The starting design is a helical minibinder of 94 residues, modelled against an HPr family phosphocarrier protein from Alphaproteobacteria. All structures and binding effects described here are predicted by computer, not measured in a laboratory.

Target: MLHPKGADRGSQVNPDTIERESHSPEKTLTRDFVIVNKKGLHARATAKFVQCCEAYESVISITKDDETVGGDSIMAILTLGAAKGSTLRVTATGQDAEKALDALEALIASRFGEGE

Starting design: MKIEEEKEKIKILLKELAEQEIKNKDIKKAIKLARKALKILLKIKGVPYNVEDESDEDLLLVYDIFISKMEKKADNYESKSEYVKKEVDKILNQ

Backbone model:
Amino acid sequence: MLHPKGADRGSQVNPDTIERESHSPEKTLTRDFVIVNKKGLHARATAKFVQCCEAYESVISITKDDETVGGDSIMAILTLGAAKGSTLRVTATGQDAEKALDALEALIASRFGEGE
Amino acid sequence: MKIEEEKEKIKILLKELAEQEIKNKDIKKAIKLARKALKILLKIKGVPYNVEDESDEDLLLVYDIFISKMEKKADNYESKSEYVKKEVDKILNQ
């Protein structure tokens, strides 16, 4: 009579049928990044940022000072005017959201490949 | 300040920029259009970013990426024009 619903249990039903942790296309991750390069999100840095976003399937959005723009819009990102010290809140939604955010973090930490 | 007039001006500029994508035949014109469009957008948004400090090479990179994205999102002239309008609306109205 009772119906144990626990289709994704971890024990006896756990040996190999771990759960439906298939792909979490609804996975939404958010991280805050601080711009550290001298010129900030000027034209070339913004281009690298957008190209990085385009390498991933996730839908990416960027928020600065309550303005949110898409990661696929180079003009919108450039016109955020994110100078050195700006905080960008980046949200990625999709199967590769964590990889996308890791890549953006590394790109920003590398100063977009600029020596300063 | 005539913000509605500036919004119309930027839409015209970005449409002209998108029309230049056909061959990139006039790279100097594309750079001038991109610089002018960015200058207007930044002025409307009140962002203290001096587009005059951008090199022609970097502005061309911005232009190429803008056009490439438009081409991936739009397959014909009408949808390209609509893409430009939506981008400007996003930048200025949201």

The binder's helices 3, 4 and 5 surround a largely nonpolar patch formed by target I74, M75, A76, L78 and T79. Helix 4 also runs past target A43 and A47, and salt bridges reach target R44, E54 and E67. Each step tests one binder mutation against the baseline, the best design so far.

## Step 1: K45Y

What does K45Y do in helix 3?

Result: It scores far below the baseline. Lysine forms a salt bridge with target E67 and hydrogen-bonds to T79, including its backbone. Tyrosine only rests against T79. Binder L41 and V47 gain contacts while L42 loses one, and the extra packing apparently cannot replace the polar bonds.

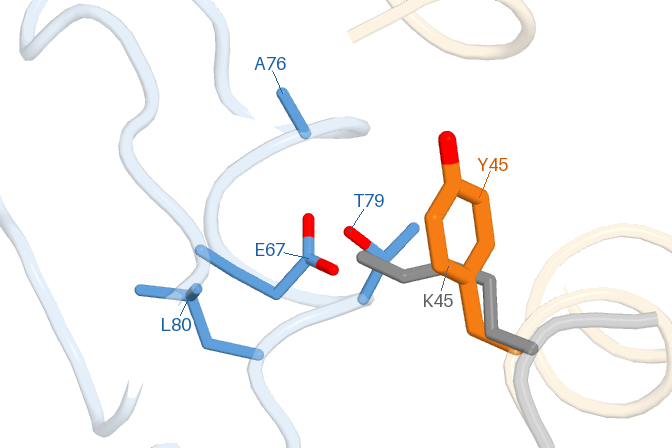
K45Y with target E67, A76, T79 and L80; in the close-ups, the old side chain is gray, the new one orange and target residues blue. Dashes in these pictures mark polar contacts in a single prediction; the description keeps to bonds found in a majority of the models.

## Step 2: K69R

How does K69R, in helix 4, compare?

Result: It scores level with the baseline and is not kept. Both side chains lie against target D72, and the salt bridge shifts from target E54 to D72, probably an even trade.

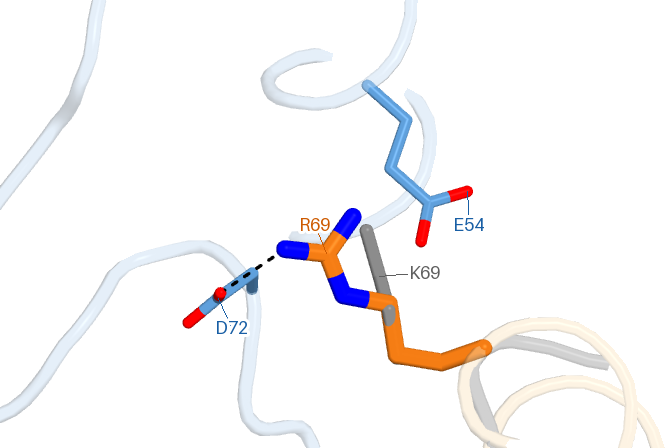
K69R with target E54 and D72.

## Step 3: L59M

What follows from L59M in helix 4?

Result: The mutant is predicted to bind better and becomes the baseline. Neither leucine nor methionine touches the target consistently, so the contacts do not explain the gain.

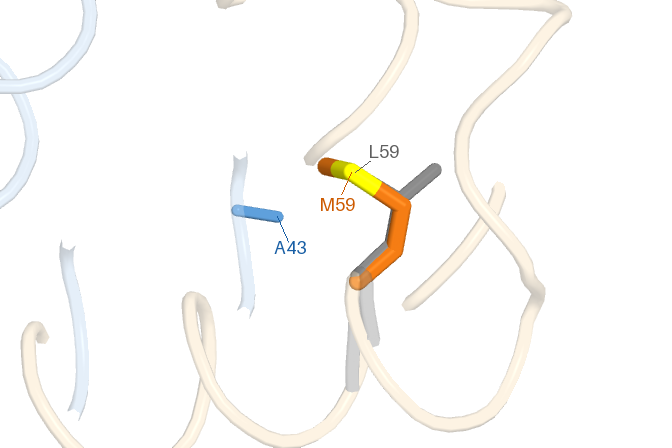
L59M with target A43.

## Step 4: L61T

Does L61T, on the same helix, change the prediction?

Result: Hardly, and leucine stays. Leucine covers target A47, which the shorter threonine only grazes, and binder E57 loses its salt bridge to target R44. Neither contact seems decisive.

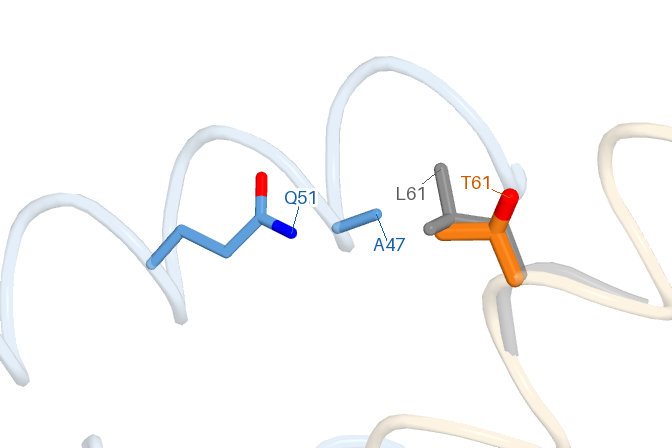
L61T with target A47 and Q51.

## Step 5: K69E

What happens with the charge reversal K69E?

Result: It outperforms the baseline in silico and is carried forward alongside L59M. In the L59M design, lysine pairs with target D72. Glutamate instead lies along D72, S73 and I74 and hydrogen-bonds to the I74 backbone. Binder K73 gains packing and a backbone hydrogen bond at D72, and binder V62 reaches target M75.

An acid beside D72 might seem unfavorable, but backbone NH groups at the start of a helix, where I74 sits, often welcome a carboxylate. That may explain the gain.

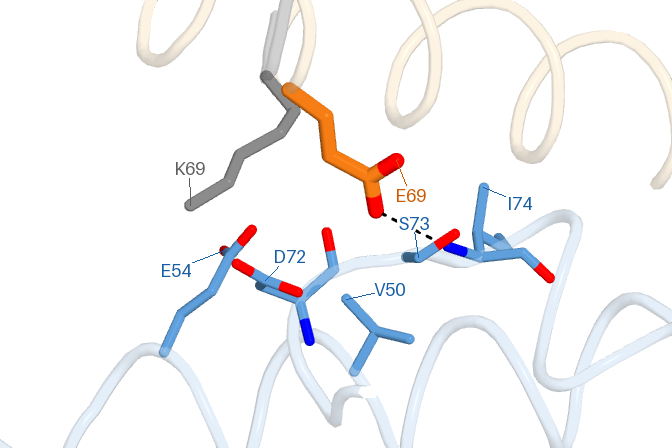
K69E with target V50, E54, D72, S73 and I74.

## Step 6: K73F

How does K73F fare in helix 4?

Result: The mutant is expected to be a much weaker binder. Lysine holds target D72 through packing, a salt bridge and a backbone hydrogen bond, whereas phenylalanine finds no lasting contact. Binder E69 also leaves D72, and binder K72 loses its salt bridge to target E54. This acidic edge seems to favor a positive partner here.

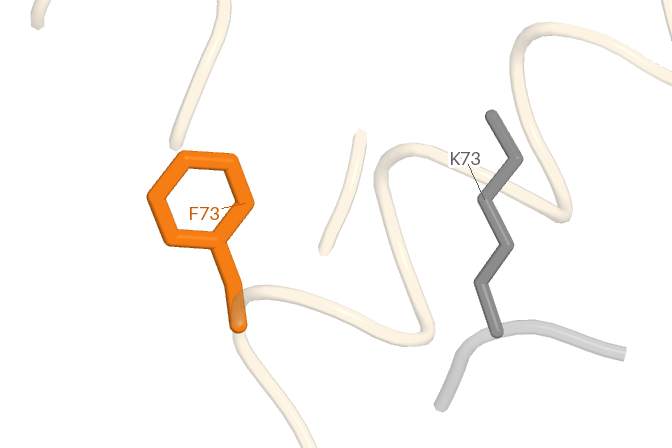
K73F, with the old binder overlaid on the new pose and no target residue near enough to draw.

## Step 7: I22V

What is the effect of I22V in helix 2?

Result: The prediction is essentially unchanged, so isoleucine stays. Neither residue engages the target, and removing a methyl group here appears harmless.

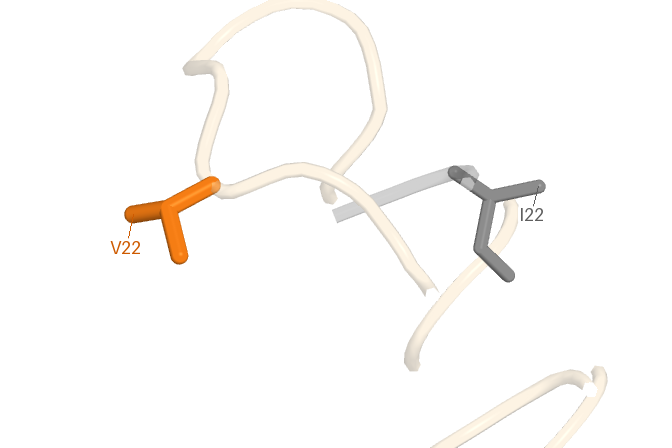
I22V, with the old binder overlaid on the new pose and no target residue near enough to draw.

## Step 8: N93G

And N93G, near the end of helix 5?

Result: It ties with the baseline and is set aside. Neither residue has a regular target partner, and glycine's flexibility probably matters little so near the terminus.

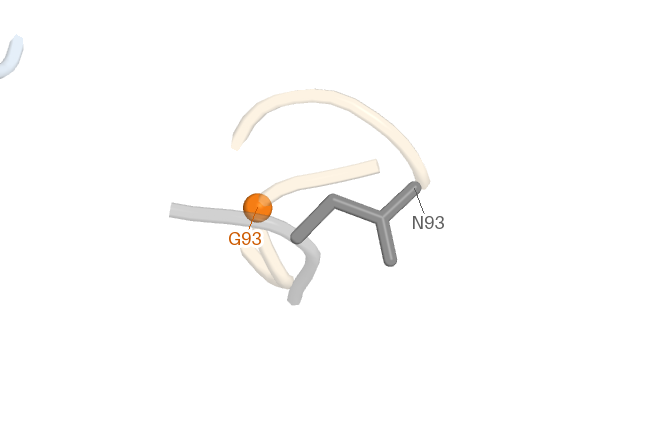
N93G, with no target residue near enough to draw.

## Step 9: F66N

What does F66N do in helix 4?

Result: It underperforms by a wide margin in silico. Phenylalanine presses on target M75, while the small, polar asparagine only brushes I74 and M75. Binder Y49 loses its contacts with target A43 and L78, and binder E87 its bond to target S73. The ring may both cover the nonpolar patch and help position its neighbors.

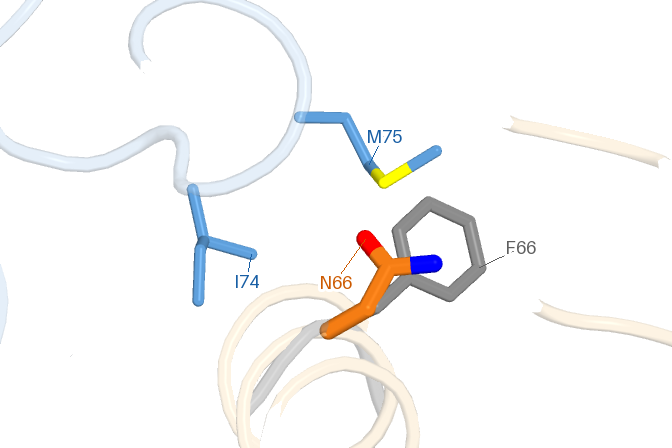
F66N with target I74 and M75.

## Step 10: L41M

How does L41M compare in helix 3?

Result: It is expected neither to help nor to hurt, and leucine stays. Leucine touches target M75 and T79, methionine only M75. Either nonpolar side chain seems adequate.

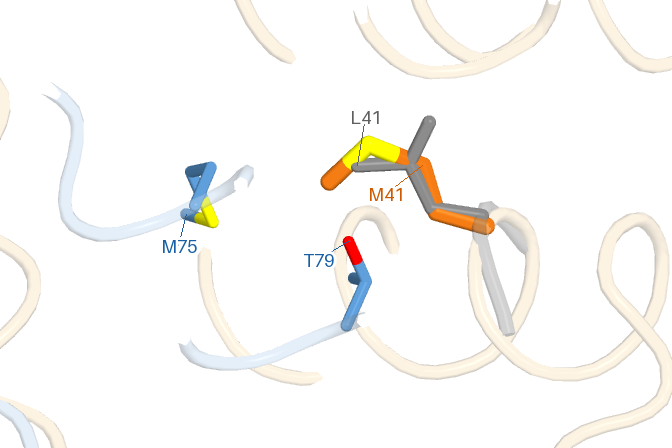
L41M with target M75 and T79.

## Step 11: E87Q

What follows from E87Q in helix 5?

Result: It scores about the same as the baseline and is not adopted. Glutamine drops glutamate's hydrogen bond to target S73, and binder L41 slips off target M75. Both contacts appear dispensable.

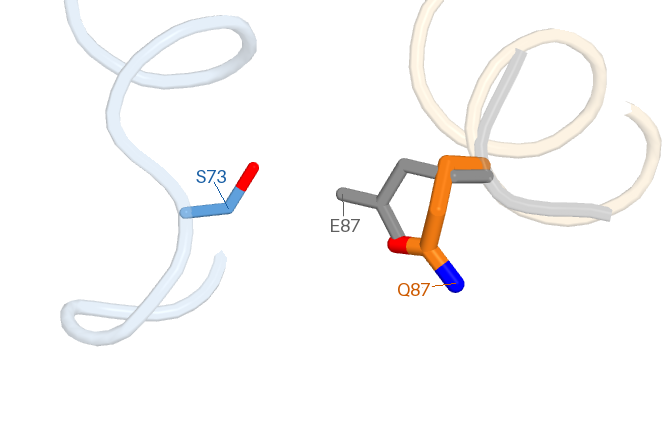
E87Q with target S73.

## Step 12: E87R

What about E87R at the same position?

Result: The mutant is predicted to bind far worse. Arginine keeps a hydrogen bond to target S73 and adds a salt bridge with D72, while binder V62 loses target M75. The contacts do not clearly explain so large a drop, but a new salt bridge evidently guarantees nothing.

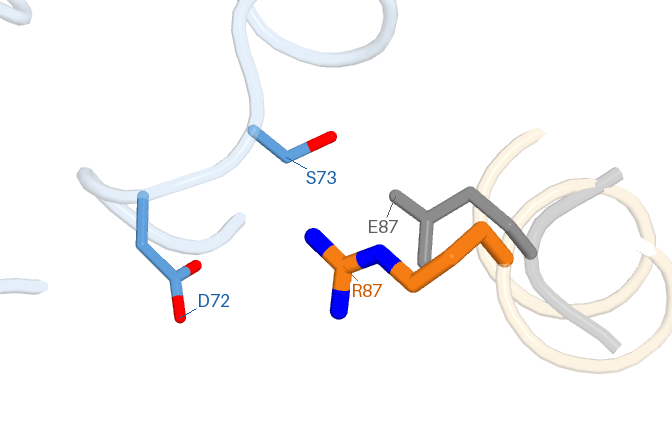
E87R with target D72 and S73.

## Step 13: I91Y

How does I91Y fare in helix 5?

Result: It is expected to hurt badly. Like isoleucine, tyrosine sits on target M75 and A76, and it adds a hydrogen bond to S73. However, binder E87 loses its own bond to S73, and binder K45 loses its hydrogen bonds to target T79. The bulky ring may shift the fit.

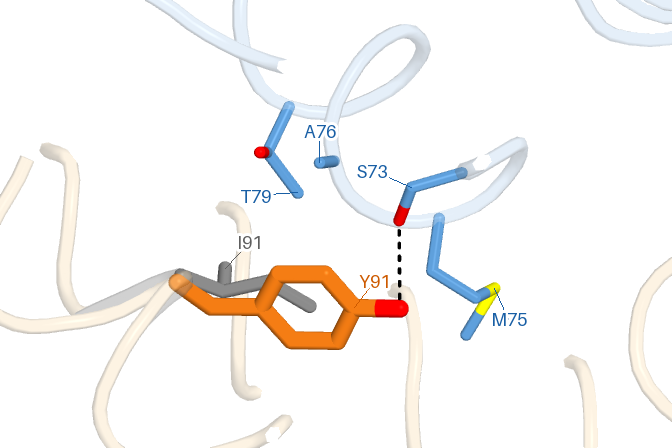
I91Y with target S73, M75, A76 and T79.

## Step 14: V62M

What does V62M do in helix 4?

Result: It scores below the baseline. Valine nestles among target A43, I74, M75 and L78, and methionine keeps these except M75. Binder V47 and E54 gain contacts, but binder L41 loses target M75 and binder K45 its hydrogen bonds to target T79. The longer side chain probably fits this central spot less well.

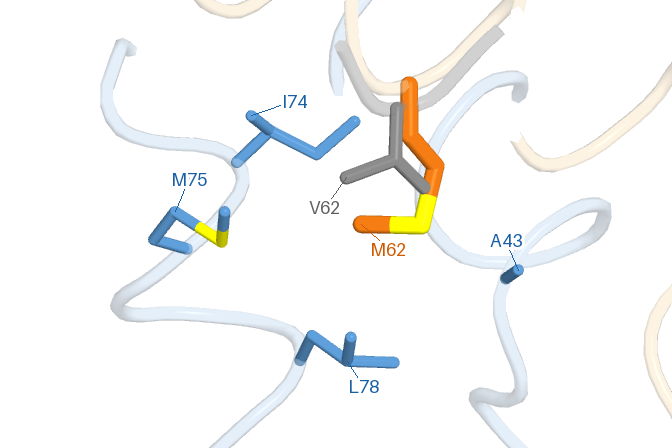
V62M with target A43, I74, M75 and L78.

## Step 15: E69V

What is the effect of E69V in helix 4?

Result: The mutant is expected to be a weaker binder. Valine touches target E54 and D72 but cannot make glutamate's hydrogen bond to the I74 backbone. Binder I65 gains target V50, while binder F66 loses target M75 and binder K73 its backbone bond to target D72. This supports the idea that the carboxylate helps seat helix 4.

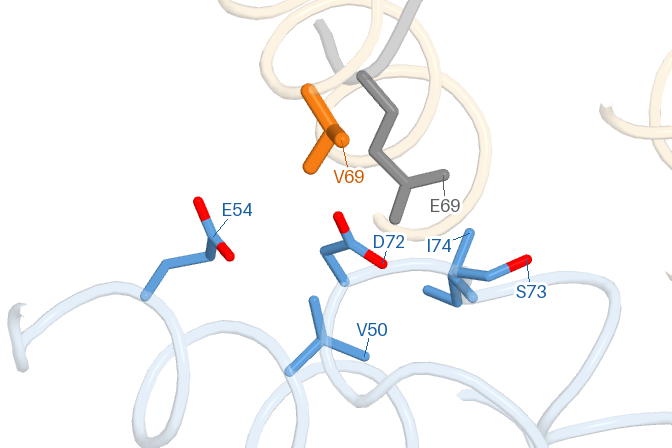
E69V with target V50, E54, D72, S73 and I74.

## Step 16: I65W

How does I65W compare on the same helix?

Result: It performs on a par with the baseline in silico, so isoleucine stays. Tryptophan keeps target Q51 and I74, trading A47 for V50 and E54. Binder L61 gains target R44, while binder V62 and F66 lose target I74 and M75, respectively. There seems to be room for a ring, with gains and losses cancelling.

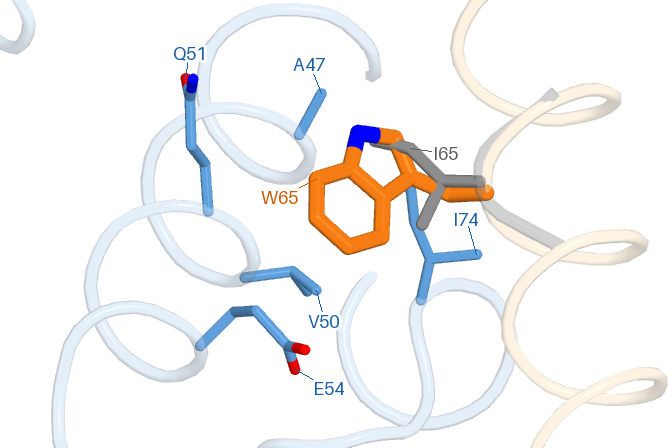
I65W with target A47, V50, Q51, E54 and I74.

## Step 17: E87F

What happens with E87F in helix 5?

Result: The design is predicted to bind worse. Phenylalanine exchanges the hydrogen bond to target S73 for packing on M75. Among other shifts, binder K45 loses its bond to the target T79 backbone, and binder E69 bonds to S73 with its charge close to the like-charged D72. Since glutamine is tolerated and arginine is not, bulk may be the problem here.

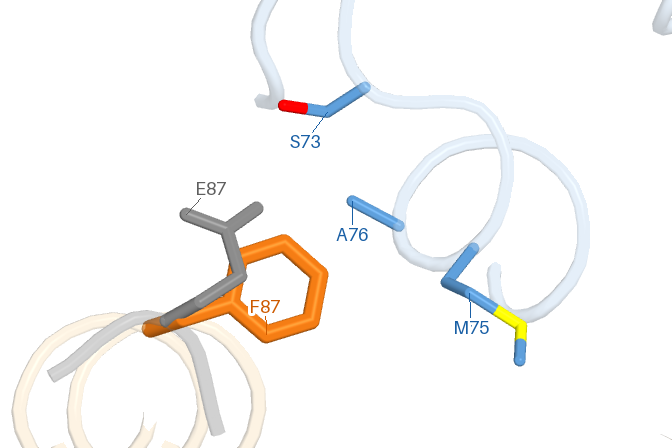
E87F with target S73, M75 and A76.

## Step 18: K73L

What does K73L do in helix 4?

Result: It scores far below the baseline. Leucine retains none of lysine's contacts with target D72, and binder V62 loses target M75. As with phenylalanine, the likely cause is the missing charged amine.

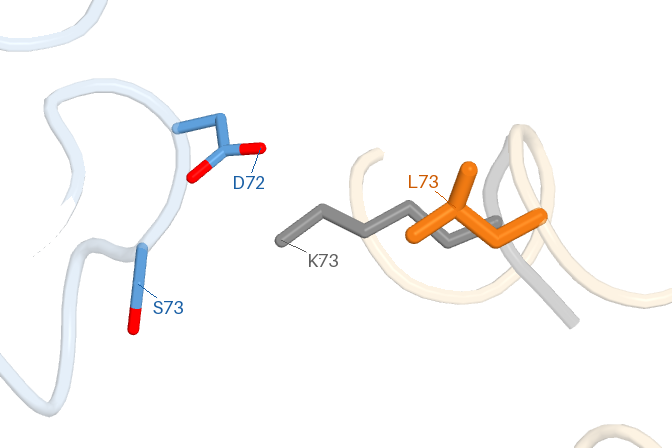
K73L with target D72 and S73.

## What the target wants

The best design carries L59M and K69E. It scores above the starting design, and its interface is modelled with confidence.

Final design: MKIEEEKEKIKILLKELAEQEIKNKDIKKAIKLARKALKILLKIKGVPYNVEDESDEDMLLVYDIFISEMEKKADNYESKSEYVKKEVDKILNQ

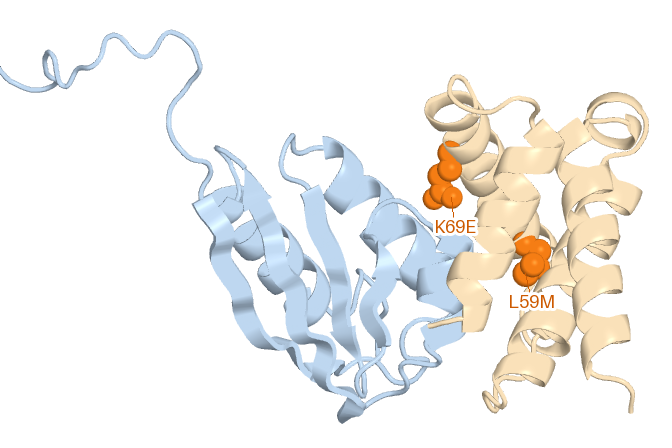
The final complex, with the target pale blue, the binder pale orange and the side chains that differ from the start as orange spheres.

The predictions favor a closely fitted nonpolar center, with binder V62, F66 and I91 around target M75 and its neighbors. At the rim, they favor lysine at binder 45 for target E67 and T79, lysine at binder 73 for target D72, and glutamate at binder 69 for the target I74 backbone. Methionine is preferred to leucine at binder 59, for reasons the contacts do not reveal.

Binder positions 41, 61 and 65 tolerate the replacements tried, and 87 accepts glutamate or glutamine. The predictions argue against hydrophobic replacements at 45, 69 and 73, a small polar residue at 66, and larger side chains at 62, 87 and 91, even when these make new contacts.